The surface this antibody covers is mostly helical, with nonpolar and aromatic side chains bordered by charged ones, a stretch of strand and some loop. It belongs to a type II toxin-antitoxin system RelE/ParE family toxin from Nitrososphaerota, and the sequence may be just one domain of it.

Target: MKFNKPLEIRGTKDDFIPFYKSLDPNSKLYKSITDTIDLLKQEPARGDHVERDKIPDYYIQKFKVKTLFRIELVDYWRLLYAIHAFDDIGIGILVLEALDHKKYNKRFGYKN

Starting antibody Fv, heavy and light variable domains: VH: QVQLQQPGAELVKPGASVKLSCKASGYPFEHYAVHWVKQRPGHGLEWIGEILALFSYLNYNEKIQKKATLTADKSSSTAFMQLSSLTSEDSAVYYCAREGSMGGLDVWGAGTTVTVSS VL: DILLTQSPAILSVSPGERVSFSCRASQSIRIYLHWYQQRTNGSPRLLIKYASTSVSGIPSRFSGSGSGTDFTLSINSVESEDIANYYCQQDYSSPWTFGSGTKLEIK

The structures and binding effects described here are all computational inferences, not observations. Residues are numbered sequentially along each chain, without an antibody numbering scheme. Each mutant is built on the best design so far, the incumbent, and compared with it.

The first mutant pairs heavy H31I with M102I. In CDR-H1, H31 hydrogen-bonds to target Y30 and the backbone-mediated side of its contact reaches target Y20, while it also rests on T34. In CDR-H3, M102 only grazes target K21, S22 and L23. The change seems to hurt predicted binding badly. No reliable pose emerges, though isoleucine would be unable to replace histidine's side-chain hydrogen bond.

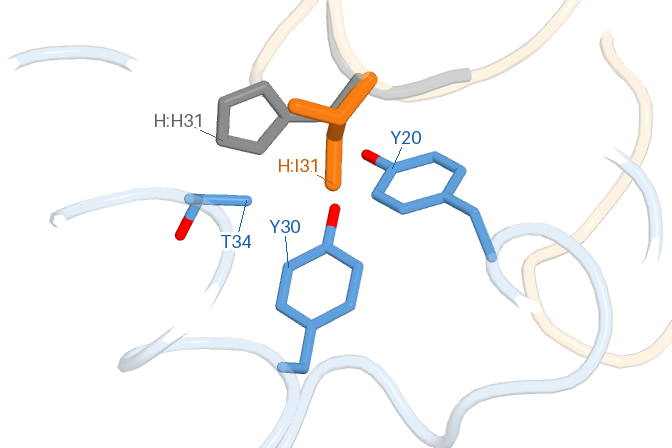
Heavy H31I laid onto the earlier pose near target Y20, Y30 and T34, with the old side chain gray, the new one orange and target residues blue. Each close-up shows one of several predicted models, with close polar atoms joined by dashes; the text goes by what most predictions agree on, which may be fewer bonds.

At the same two positions, the next mutant tries heavy H31K and M102R. It is predicted to be a much stronger binder and becomes the incumbent. K31 keeps the backbone hydrogen bond to target Y20 without the bond to Y30, which is evidently dispensable. R102 lies against target L23 and D24 and forms a backbone-to-backbone hydrogen bond with K21. An unfavorable approach between heavy E30 and target D38 also disappears. Positive charge may suit these acidic edges, but neither substitution is tested alone.

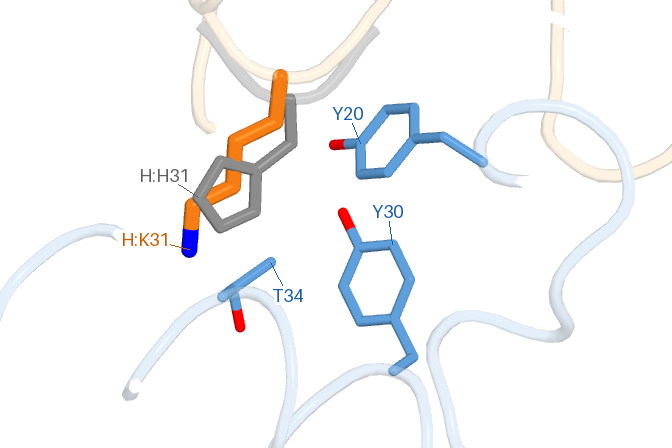
Heavy H31K beside target Y20, Y30 and T34.

Heavy F55Y and Y57L alter CDR-H2. F55 nestles among target I9, R10, F16, I17, Y20 and I37, while Y57 covers K13 and I17. This mutant is expected to lose a great deal of affinity. Its placement is uncertain. Possibly the largely nonpolar pocket resists a hydroxyl, or leucine is a poor stand-in for the ring at heavy 57.

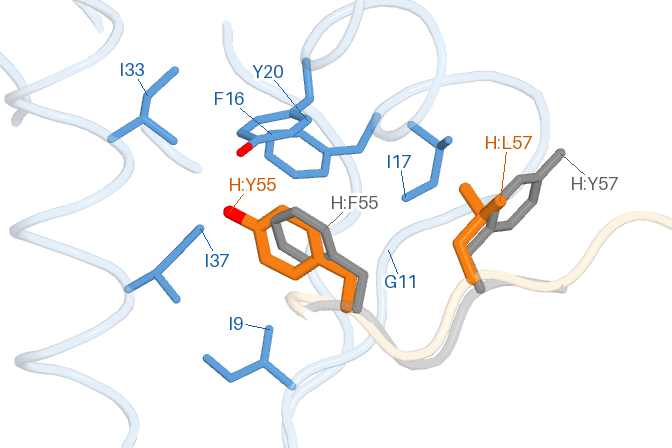
Heavy F55Y and Y57L laid onto the earlier pose, with target I9, F16, I17, Y20 and I37.

Heavy K31M, L52I, Y57L and R102F come together. K31 and L52 contact target Y20, Y57 covers K13 and I17, and R102 runs along K21, L23 and D24. The computed verdict is strongly destabilizing for binding. There is no dependable pose to explain it, although the mutant gives up both new positive charges and the ring at heavy 57.

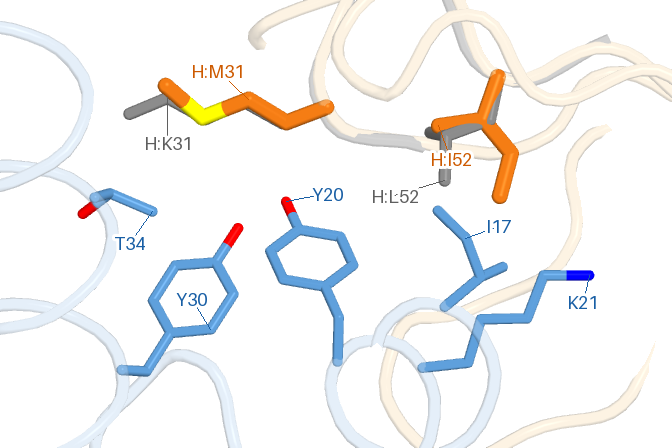
Heavy K31M and L52I laid onto the earlier pose, with target I17, Y20, K21, Y30 and T34.

Heavy L54I changes a CDR-H2 residue that just brushes target I9, Y20 and K41. The substitution seems to help predicted binding, and it carries forward. I54 still only skims target I9 and Y20, while heavy S56 settles against target E8. Branching closer to the backbone might adjust the loop, but the contacts explain little.

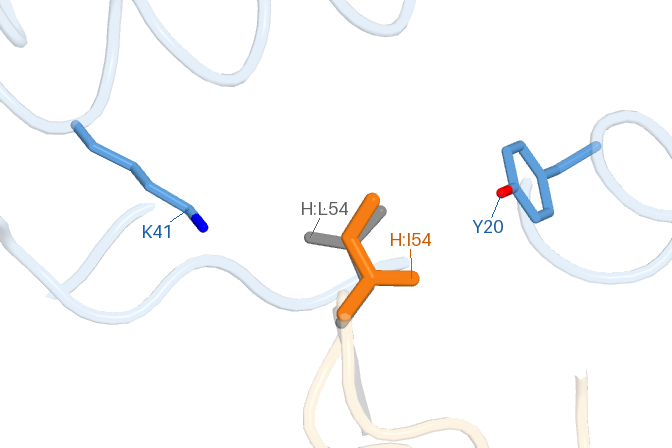
Heavy L54I near target Y20 and K41.

Heavy Y32E and Y57T replace two tyrosines, the former grazing target P25 and the latter covering K13 and I17. The result is modelled as a much weaker binder than the incumbent. E32 finds no lasting partner, and T57 hardly reaches target I17. Lost packing is a plausible cause, and a glutamate near target D24 may add to the cost.

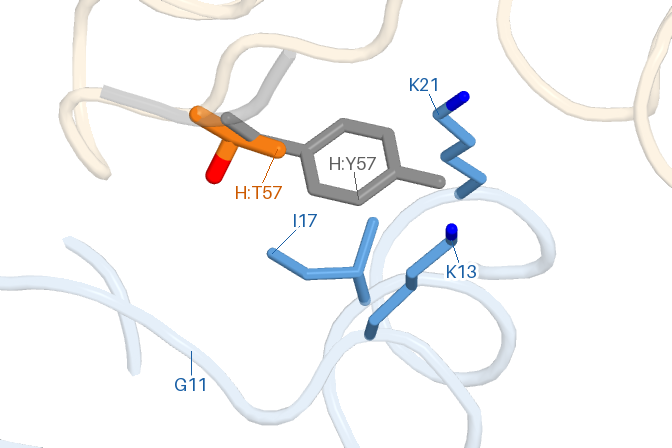
Heavy Y57T with target G11, K13, I17 and K21.

Heavy F55L and Y57S shrink both the residue in the pocket around target F16 and I37 and the one over K13 and I17. Predicted affinity falls sharply. The mutant has no trustworthy pose, so the loss cannot be assigned to either substitution.

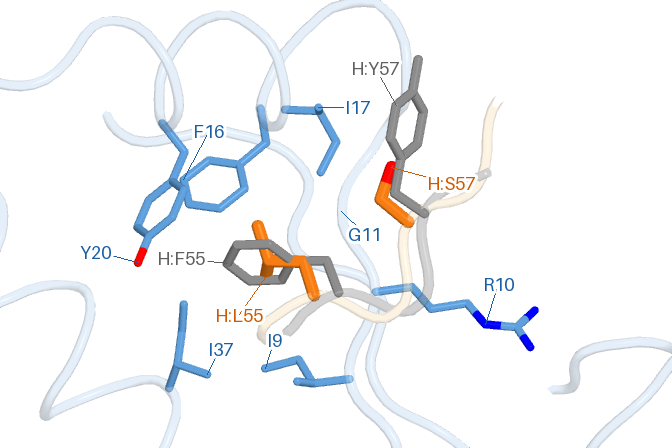
Heavy F55L and Y57S with target I9, F16, I17, Y20 and I37.

Another mutant combines heavy A33V, L52T, S56N and N59K. L52 rests on target I17 and Y20, and S56 hydrogen-bonds to E8. A33 and N59 lightly touch target K21 and K13, respectively. The set is computed to be highly destabilizing for binding. No clear pose results, but threonine offers less nonpolar surface than leucine, and K59 could repel target K13.

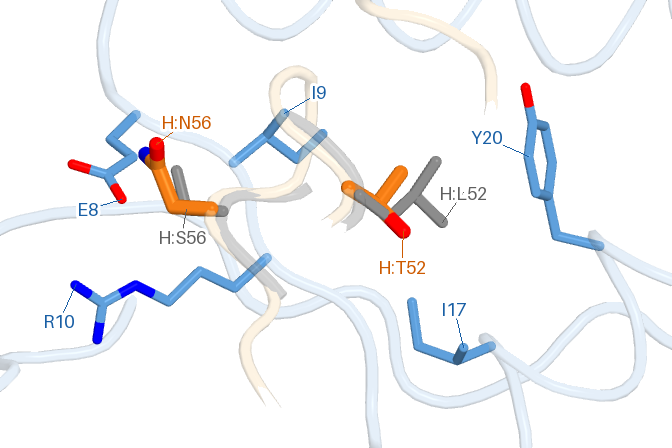
Heavy S56N and L52T laid onto the earlier pose, with target E8, R10, I17 and Y20.

Heavy K31Y and S101T alter the residue with a backbone hydrogen bond to target Y20 and a CDR-H3 residue resting on P25. The change appears to hurt considerably in the prediction. Both contacts survive, and Y31 adds packing on target T34, but heavy R102 loses its backbone bond to target K21. That loss, or the missing charge near target D38, may outweigh the extra packing.

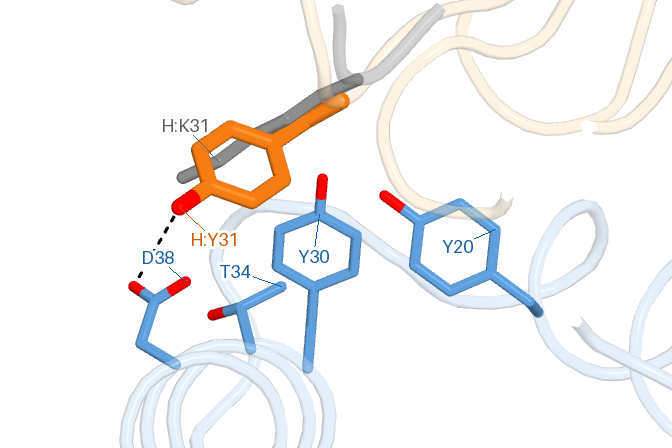
Heavy K31Y with target Y20, Y30, T34 and D38.

Heavy F55V and Y57S return to the pocket residue and its neighbor over target K13 and I17. This is predicted to be a far weaker binder. Its pose is unresolved, though such small side chains would probably leave much of the nonpolar patch uncovered.

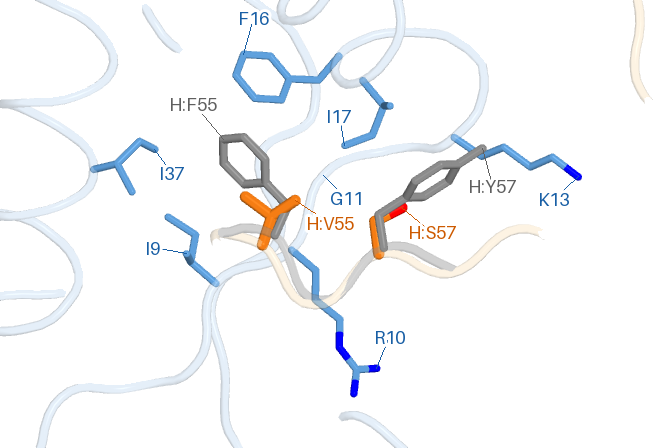
Heavy F55V and Y57S laid onto the earlier pose, with target I9, K13, F16, I17 and I37.

Heavy V34I and A53L enlarge residues in CDR-H1 and CDR-H2 that have no steady contact with the target. The mutant is expected to gain affinity and takes over as incumbent. Neither new side chain engages the target, but heavy K74, in the framework, no longer sits near the like-charged target K41. The effect is presumably indirect, perhaps through packing that supports the loops.

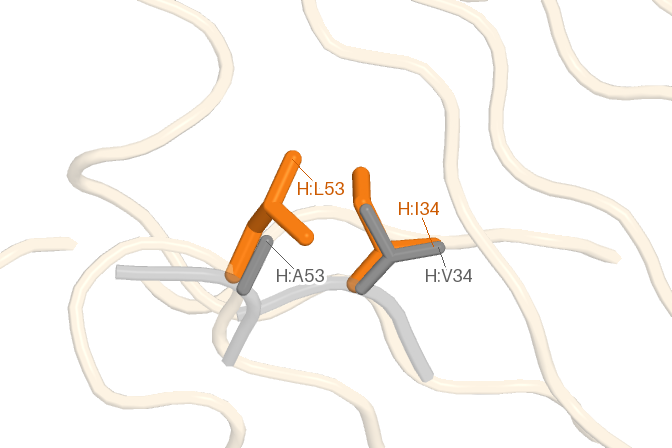
Heavy V34I and A53L, with no target residue close enough to draw.

Heavy Y57K and R102T replace the ring over target K13 and I17 and the arginine that now lies against S22 and D24. The computed effect on binding is severely destabilizing. Without a credible pose, charge is only a guess at the cause: lysine would face target K13, and D24 would lose a positive neighbor.

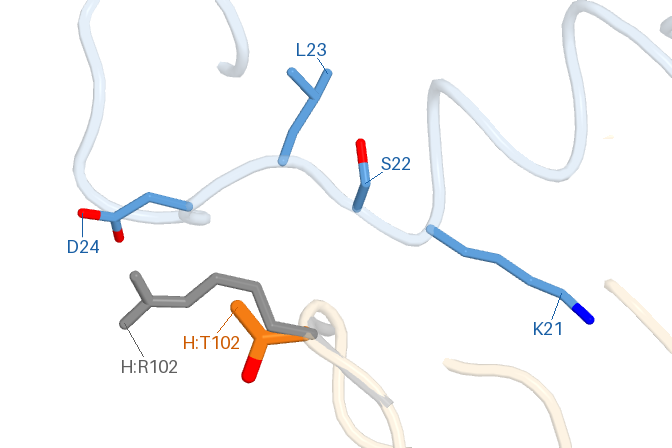
Heavy R102T laid onto the earlier pose, with target K21, S22, L23 and D24.

Heavy F55L is now paired with R102T, changing the pocket residue along with that same arginine by target S22 and D24. The pair seems to do major harm to predicted binding. Again the antibody cannot be placed with confidence. Each substitution has now appeared in two losing mutants, but never alone.

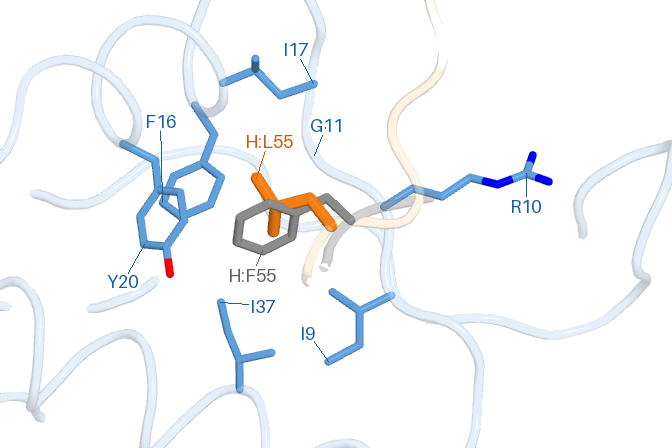
Heavy F55L with target I9, R10, F16, I17, Y20 and I37.

Heavy Y32W, F55L, E99Q and S101F span all three heavy loops. Y32 grazes target P25 and S101 rests on it, F55 fills the pocket, and E99 forms a salt bridge with target K21. The mutant is modelled as a stronger binder and becomes the incumbent. W32 presses on target P25, F101 spreads over L23, D24 and P25, and Q99 holds K21 with a hydrogen bond. L55 gives up target I9 and R10 but keeps F16, I17, Y20 and I37, while heavy I54 gains T34 and I37. Broader packing probably drives the gain. Leucine can evidently work at heavy 55, so its earlier losses may reflect its companions.

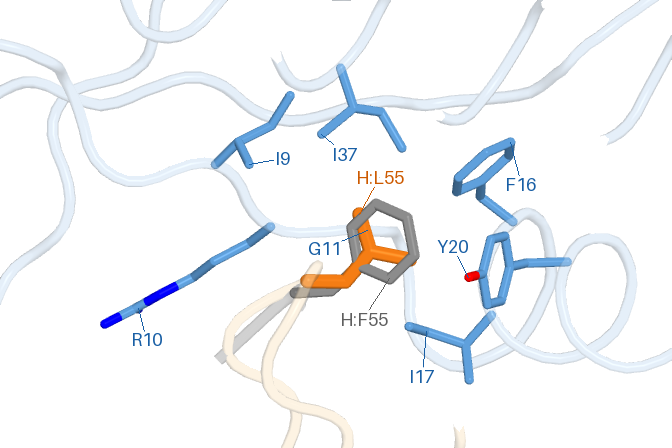
Heavy F55L amid target I9, R10, F16, I17, Y20 and I37.

Heavy W32Y, L55F and F101S restore earlier residues at the target's P25 loop and pocket, while Y57D replaces a ring now resting on target I17. The mutant is predicted to lose affinity. D57 forms a salt bridge with target K13 and still packs on I17, heavy L58 and N59 hydrogen-bond to K13, and F55 regains its old contacts. However, coverage of the P25 loop shrinks, and heavy I54 leaves target T34 and I37. The new polar bonds apparently fail to repay the lost packing.

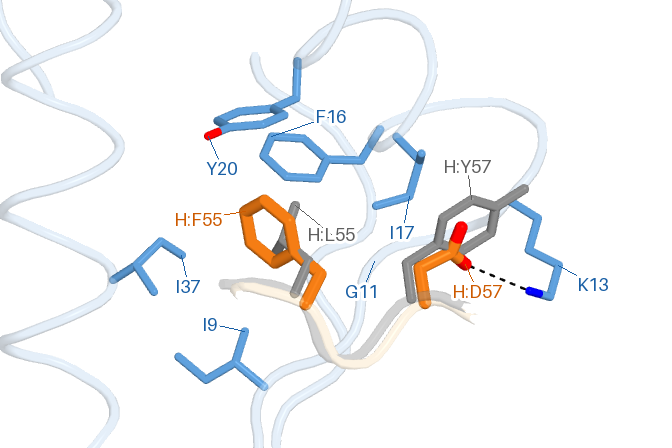
Heavy L55F and Y57D with target I9, K13, F16, I17, Y20 and I37.

Heavy Y57F removes only the hydroxyl from the ring on target I17. The computed verdict is about neutral for binding, and the incumbent stays. F57 packs on target K13 and I17, suggesting that the hydroxyl contributes little.

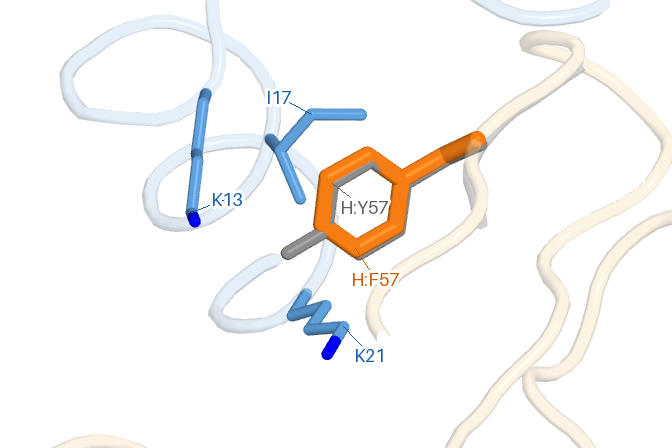
Heavy Y57F with target K13, I17 and K21.

The best design overall carries heavy H31K, Y32W, V34I, A53L, L54I, F55L, E99Q, S101F and M102R, with the light chain unchanged. It is predicted to bind far better than the start, through a confidently modelled interface.

Final design: VH: QVQLQQPGAELVKPGASVKLSCKASGYPFEKWAIHWVKQRPGHGLEWIGEILLILSYLNYNEKIQKKATLTADKSSSTAFMQLSSLTSEDSAVYYCARQGFRGGLDVWGAGTTVTVSS VL: DILLTQSPAILSVSPGERVSFSCRASQSIRIYLHWYQQRTNGSPRLLIKYASTSVSGIPSRFSGSGSGTDFTLSINSVESEDIANYYCQQDYSSPWTFGSGTKLEIK

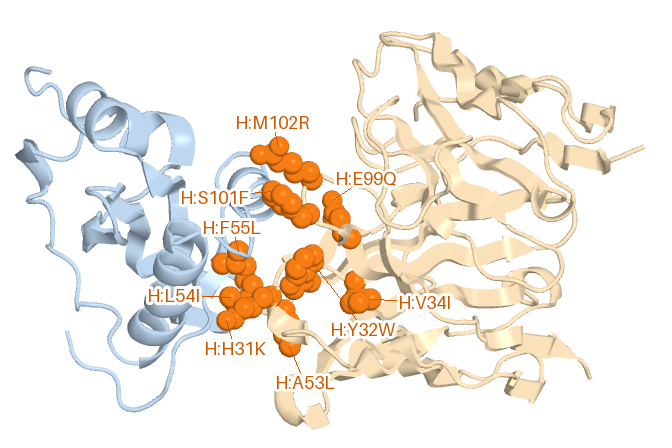
The whole final complex, with the target pale blue, the binder pale orange and side chains that differ from the start as orange spheres.

The predictions favor nonpolar side chains at heavy 52, 54 and 55 against target F16, I17, Y20 and I37, with isoleucine preferred to leucine at 54 and leucine or phenylalanine at 55. They favor tyrosine or phenylalanine at heavy 57 over target I17, and large aromatics at heavy 32 and 101 on the P25 loop. Among the polar contacts, the best design keeps heavy E50 and Q99 on target K21, and heavy S56 on target E8. Lysine at heavy 31 and arginine at 102 are also favored, although R102 is not among the final model's main contacts.

The predictions argue against giving up those positive residues, losing the ring at heavy 57, or trading broad packing for polar bonds at the rim. Most of this evidence comes from combined substitutions, so it supports the overall pattern more firmly than any single choice.